# Designing a minibinder for an ArnR1-like winged helix-turn-helix protein

The target was an ArnR1-like winged helix-turn-helix domain-containing protein from a Candidatus Woesearchaeota archaeon. The sequence used may represent a single domain of it.

Target: MKQRRSREEVIHDMLFAIQQKGGAIKPTHLLYKANLSHDALQRYLEDLIKAGLVAEEKVKGGRKNFVLQESGYHFLEQYKKFKEFSDAFGI

Starting minibinder, 84 residues: MIHIIAALLRVLRKRLGMMRRDGAGSLSRRQRRLLRAKLREIERTIRRSIRESSGEARRIFRAQQREFRALEAEILAGLDAVDN

Structure prediction before any mutation:
Amino acid sequence: MKQRRSREEVIHDMLFAIQQKGGAIKPTHLLYKANLSHDALQRYLEDLIKAGLVAEEKVKGGRKNFVLQESGYHFLEQYKKFKEFSDAFGI
Amino acid sequence: MIHIIAALLRVLRKRLGMMRRDGAGSLSRRQRRLLRAKLREIERTIRRSIRESSGEARRIFRAQQREFRALEAEILAGLDAVDN
């Protein structure tokens, strides 16, 4: 209940996971790292791709990776500023 | 940016609620100064987001701007009452 992540926190965790893998991540690893159901992951990914934070990249074997875009790195920087503000005022 | 601004608005709503219960004097002078500075920063961020967007995204940012302005006015009124 109070431990449930906010939408921006989920987005942060997804983008952070991609960043930690060097900017690209395979779908099964993102699913695990984001701690989401498969359906929730798909809904978030659709939104992130539409917003330009993440892109799909085809790799060998017909598989695809998710690649962090410049706006995705910017989101992570802005999220850090948000957390610093939130923490400074006890929220 | 829509989600970051939404999160900032949530923090401001919570901050305003705390000020209404406890008064703005529960914040130190430094904290009041930082809050004023952050309000200006959030205003600039929303204005830029409106300028750089169009369509549905711009409509959402404009709605966020309206909420921000209402919160800002109440927060500043509370801070001004303490700072004289």

The site was largely helical and hydrophobic. The binder's first helix lay along target F75, Q78, Y79, F82 and F85, reaching R7, E8 and I11 near one end and I91 near the other. The binder's second helix and the loop before it covered target F85 and F89.

All structures and binding outcomes here were computed, and none was checked by experiment.

## L27F

Predicted binding strength for the L27F variant was lower than for the starting design. Binder L27 sat in the loop before helix 2 and rested against target F89. With phenylalanine there, the complex could not be modelled with confidence. A rigid ring may have fitted less well than leucine, but there were no reliable contacts to confirm this.

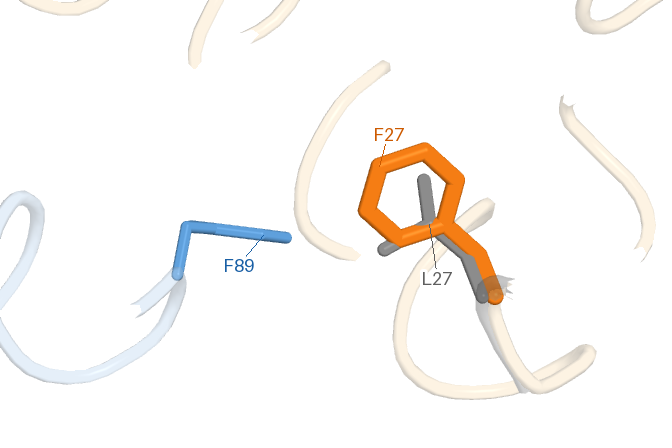
L27F laid onto the earlier design's pose near target F89, with the old side chain gray, the new one orange and target residues blue. The close-ups each come from a single predicted structure, whose polar contacts are dashed; a bond that most other predictions lack is treated as absent in the text.

## A7R

When A7R was put into the binder, predicted affinity fell far below that of the starting design. Binder A7, in helix 1, lay against target E8 and F82. An arginine might seem a natural partner for E8, but the variant had no dependable binding pose. The long, charged side chain probably needed more room than this spot offered.

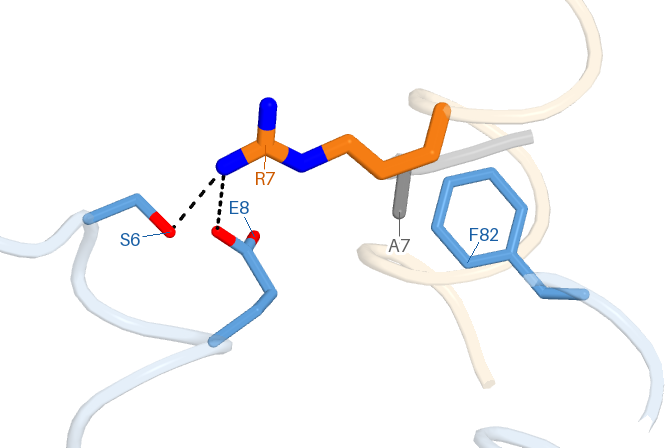
A7R with target S6, E8 and F82.

## A73P

The A73P variant looked like a better binder than the starting design in the predictions, and became the best design so far. Neither alanine nor proline at this helix 3 position made a lasting contact with the target, so the contacts did not explain the gain. Proline usually bends or interrupts a helix, and any benefit may have come through the binder's own shape.

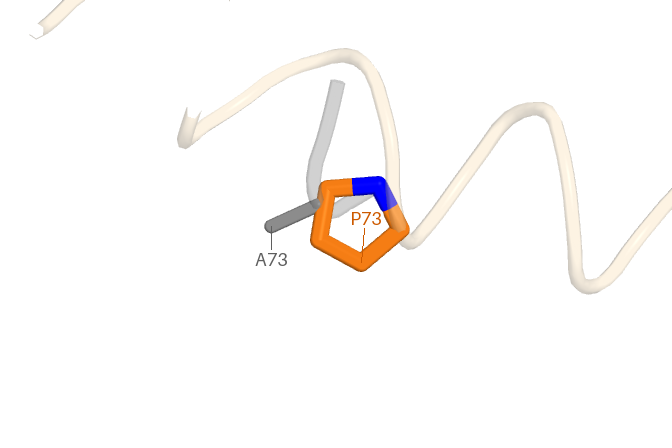
A73P, with no target residue close enough to be drawn.

## L27F again

As a result of L27F, this time added alongside P73, predicted affinity was lost relative to the best design so far. Binder F27 met target F89, as leucine had, but binder K14 lost its contact with target I91. The ring gained no new partner and may have nudged this end of the interface out of place. Leucine was kept.

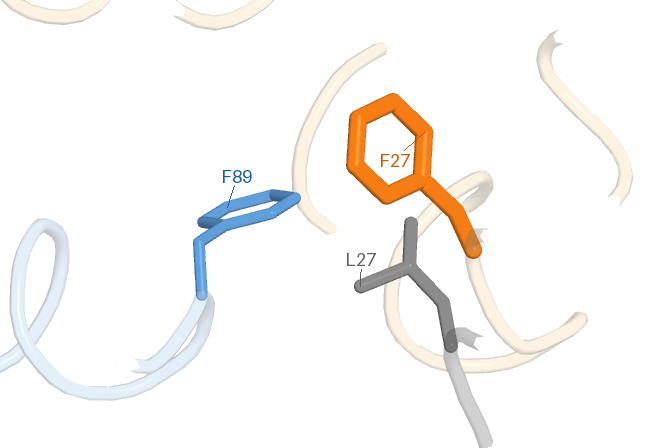
L27F with target F89.

## R15I

Predicted binding strength for the R15I variant was far higher than for the best design so far. Binder R15, in helix 1, had donated a hydrogen bond to the backbone of target F89. Isoleucine gave up that bond and nestled against the side chains of target F85 and F89. Covering these aromatic rings with a compact hydrocarbon was apparently worth much more than the polar contact. I15 was carried forward with P73.

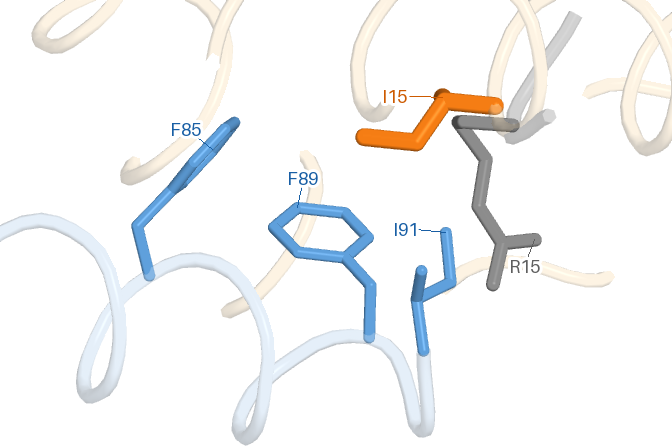
R15I with target F85, F89 and I91.

## A7F

When A7F was put into the binder, predicted affinity fell sharply from that of the best design so far. Binder F7 kept alanine's contacts with target E8 and F82 and added K83, but the rest of helix 1 changed partners. Binder I4 gained target F82, V11 gained S86 and M18 gained I91. Meanwhile, binder L8 lost target F85, and V11 lost both F82 and I91.

The ring seemed to act as a wedge, shifting the helix at the cost of central hydrophobic contacts. Since this uncharged side chain also fared badly, size was a likelier problem at position 7 than charge alone.

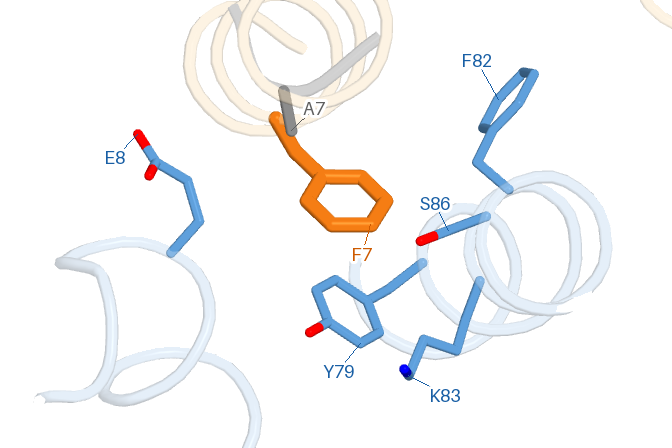
A7F with target E8, Y79, F82, K83 and S86.

## M18H

The M18H variant looked like neither a better nor a worse binder than the best design so far in the predictions. Binder M18, in helix 1, only grazed target F89 and I91, and histidine made no consistent contact. There was probably little to lose at this fringe position. Methionine stayed.

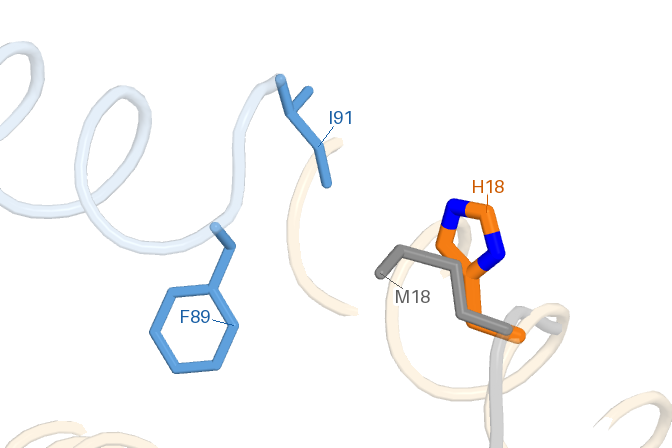
M18H with target F89 and I91.

## I15V

As a result of I15V, predicted affinity was neither gained nor lost to any clear degree. The shorter binder V15 still touched target F89 but no longer reached F85, while binder V11 picked up target S86. That valine served about as well suggested that a branched hydrophobic side chain beside F89 mattered more than its exact length. The best design so far retained I15.

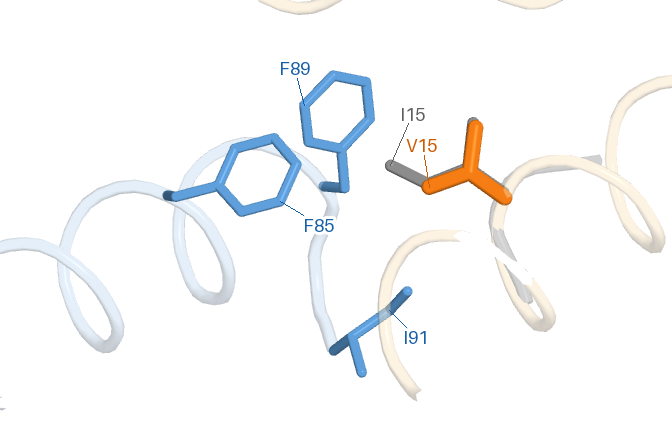
I15V with target F85, F89 and I91.

## R10W

Predicted binding strength for the R10W variant was lower than for the best design so far. Binder R10, in helix 1, had formed a salt bridge with target E8. Tryptophan could not pair with that charge and leaned on target I91, which binder M18 also came to contact. The added hydrophobic contact apparently did not repay the loss of the salt bridge, and R10 was kept.

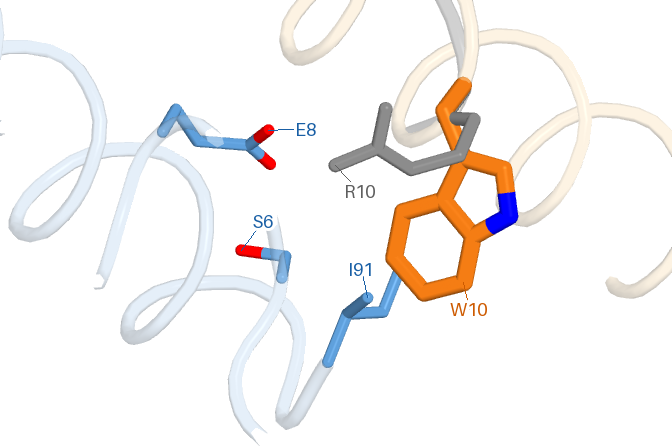
R10W with target S6, E8 and I91.

## K14V

When K14V was put into the binder, predicted affinity fell below that of the best design so far. Both lysine and valine at this helix 1 position touched target I91, so the contacts left the drop unexplained. Lysine's long hydrocarbon stem may have covered I91 better, and valine is also less favorable in a helix. K14 remained.

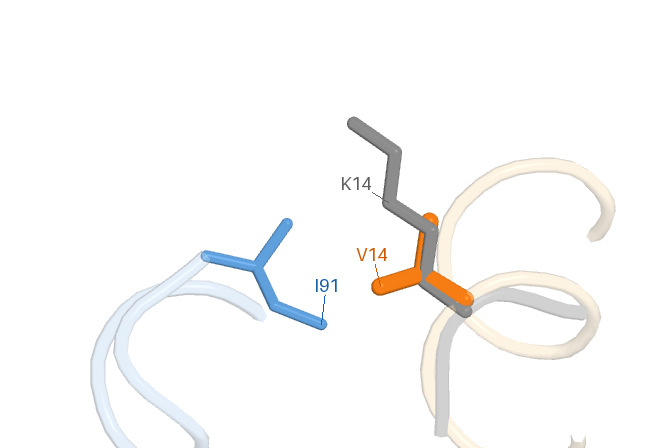
K14V with target I91.

## M1K

The M1K variant looked like a worse binder than the best design so far in the predictions. Binder M1, at the N-terminus just ahead of helix 1, had lain against target Q78, whereas lysine found no stable partner. A charged side chain may have preferred the solvent, giving up a useful contact at the edge of the site. Methionine was retained.

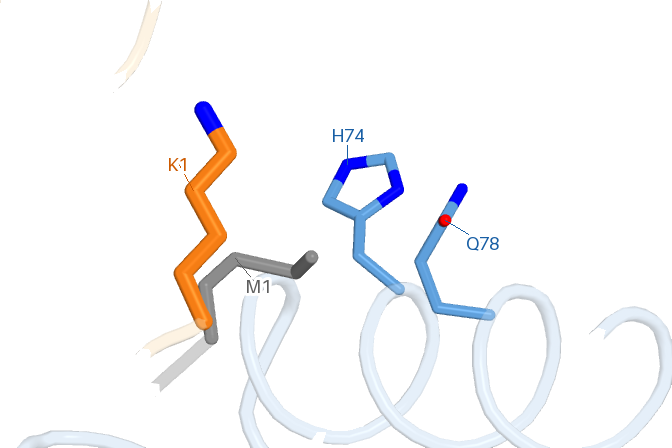
M1K with target H74 and Q78.

## L12Y

As a result of L12Y, predicted affinity was lost relative to the best design so far. Binder L12, in helix 1, touched target F85, and so did tyrosine. The unchanged partner gave no explanation, although the larger ring and its hydroxyl may have fitted less comfortably than leucine. The substitution was dropped.

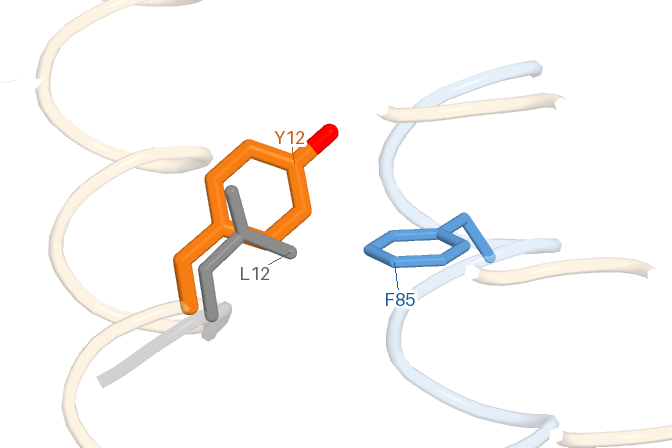
L12Y with target F85.

## H3Y

Predicted binding strength for the H3Y variant was about level with the best design so far. Binder H3, at the start of helix 1, sat against target R7 and I11. Tyrosine kept both and extended to F75, while binder M18 made contact with target I91. These additions brought no clear benefit, and the substitution was not adopted.

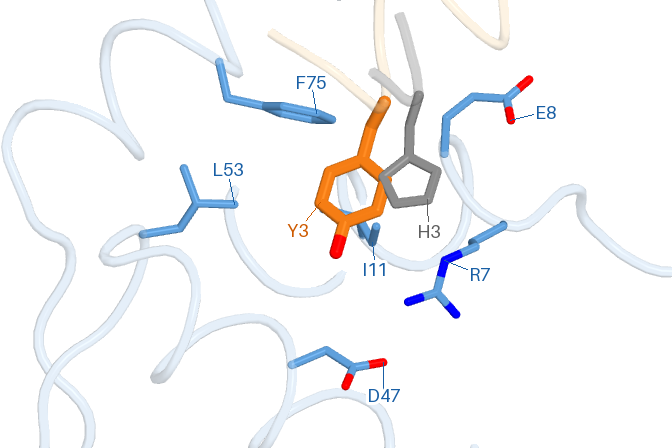
H3Y with target R7, E8, I11, D47, L53 and F75.

## G78Y

When G78Y was put into the binder, predicted affinity held at about the level of the best design so far. Binder position 78, in helix 3, had no persistent contact with the target as either glycine or tyrosine. The added ring presumably lay too far from the site to matter, and glycine stayed.

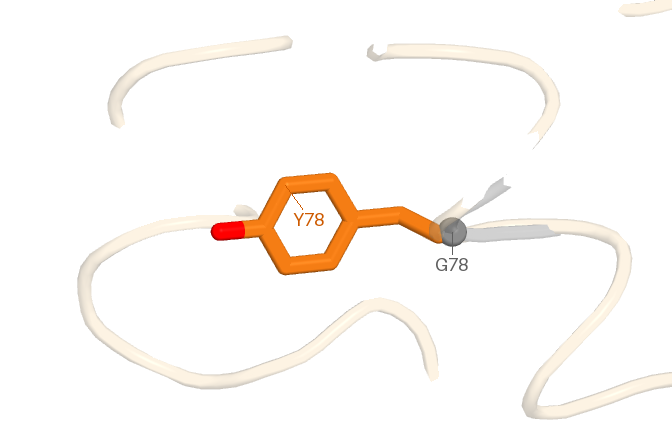
G78Y, with no target residue close enough to be drawn.

## H3F

The H3F variant looked like a better binder than the best design so far in the predictions, and took its place. Where binder H3 had touched target R7 and I11, phenylalanine left R7 and settled into a hydrophobic pocket formed by I11, L48, A51, L53 and F75. Binder M18 again gained target I91, but that had also happened with H3Y without a clear benefit.

Tyrosine differs from phenylalanine only by a hydroxyl, yet it had not reached L48, A51 or L53. Burying that polar group would probably have been costly, whereas the plain ring could enter the pocket.

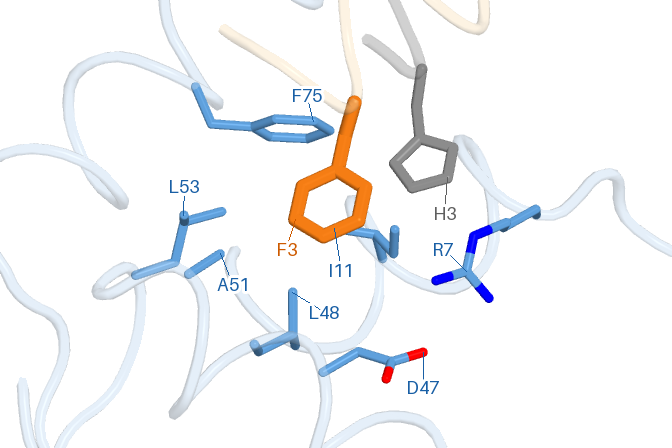
H3F with target R7, I11, D47, L48, A51, L53 and F75.

## A7L

As a result of A7L, predicted affinity was lost relative to the best design so far, which now carried F3. Binder L7 kept target E8 and F82 and added Y79. However, binder F3 lost target L48 and A51, and the salt bridge between binder E41 and target K81 disappeared. Even leucine seemed large enough to unseat helix 1 and draw F3 partly out of its pocket. Alanine was kept.

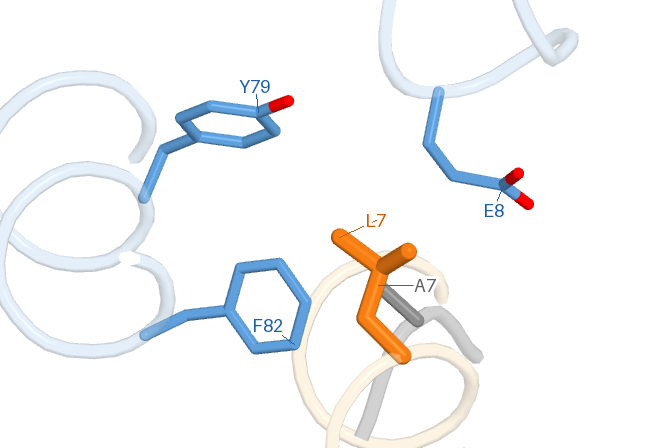
A7L with target E8, Y79 and F82.

## The final design

The best design overall combined A73P, R15I and H3F. It was predicted to bind far better than the starting design, and its interface was modelled with confidence.

Final sequence: MIFIIAALLRVLRKILGMMRRDGAGSLSRRQRRLLRAKLREIERTIRRSIRESSGEARRIFRAQQREFRALEPEILAGLDAVDN

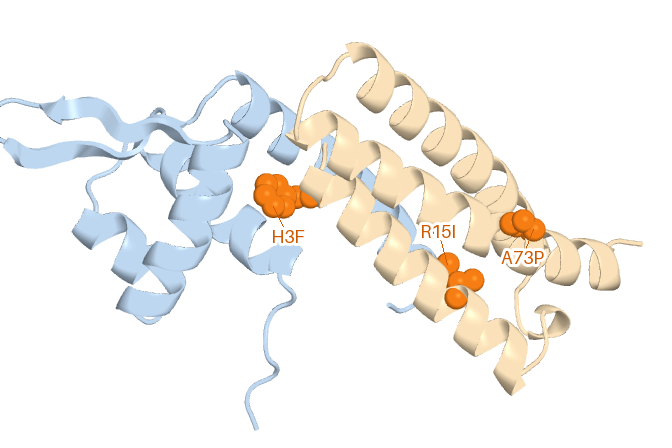
The whole final complex, with the target pale blue, the binder pale orange and side chains that differ from the start as orange spheres.

## What this target wants from a binder

The predictions favored hydrophobic coverage at both ends of the site. At binder position 3, phenylalanine suited the pocket of target I11, L48, A51, L53 and F75, while tyrosine did no better than histidine. At position 15, isoleucine beside target F85 and F89 was strongly preferred to arginine, and valine did about as well.

Between them, binder I4, L8 and V11 covered the surface running from target F75 through F82 and F85 to I91. From helix 2, binder L34 and L35 met target F85 and F89, K38 lay against F85, and Q31 hydrogen-bonded to the backbone of A88. None of these binder positions was varied, so their importance was inferred from the model alone.

The predictions also favored keeping binder position 7 small, as alanine outperformed arginine, phenylalanine and leucine. They favored R10 for its salt bridge with target E8, and the final model held another between binder E41 and target K81. Binder M1 and K14 were preferred to their replacements, and P73 helped for reasons the contacts did not reveal. The substitutions at binder positions 18 and 78 made little difference.

The changes to avoid, by these predictions, were added bulk at position 7, aromatic rings in place of binder L12 or L27, and trading the R10 charge pair for a hydrophobic contact. New contacts alone were a poor guide, because a larger side chain could gain a neighbor while loosening the fit elsewhere.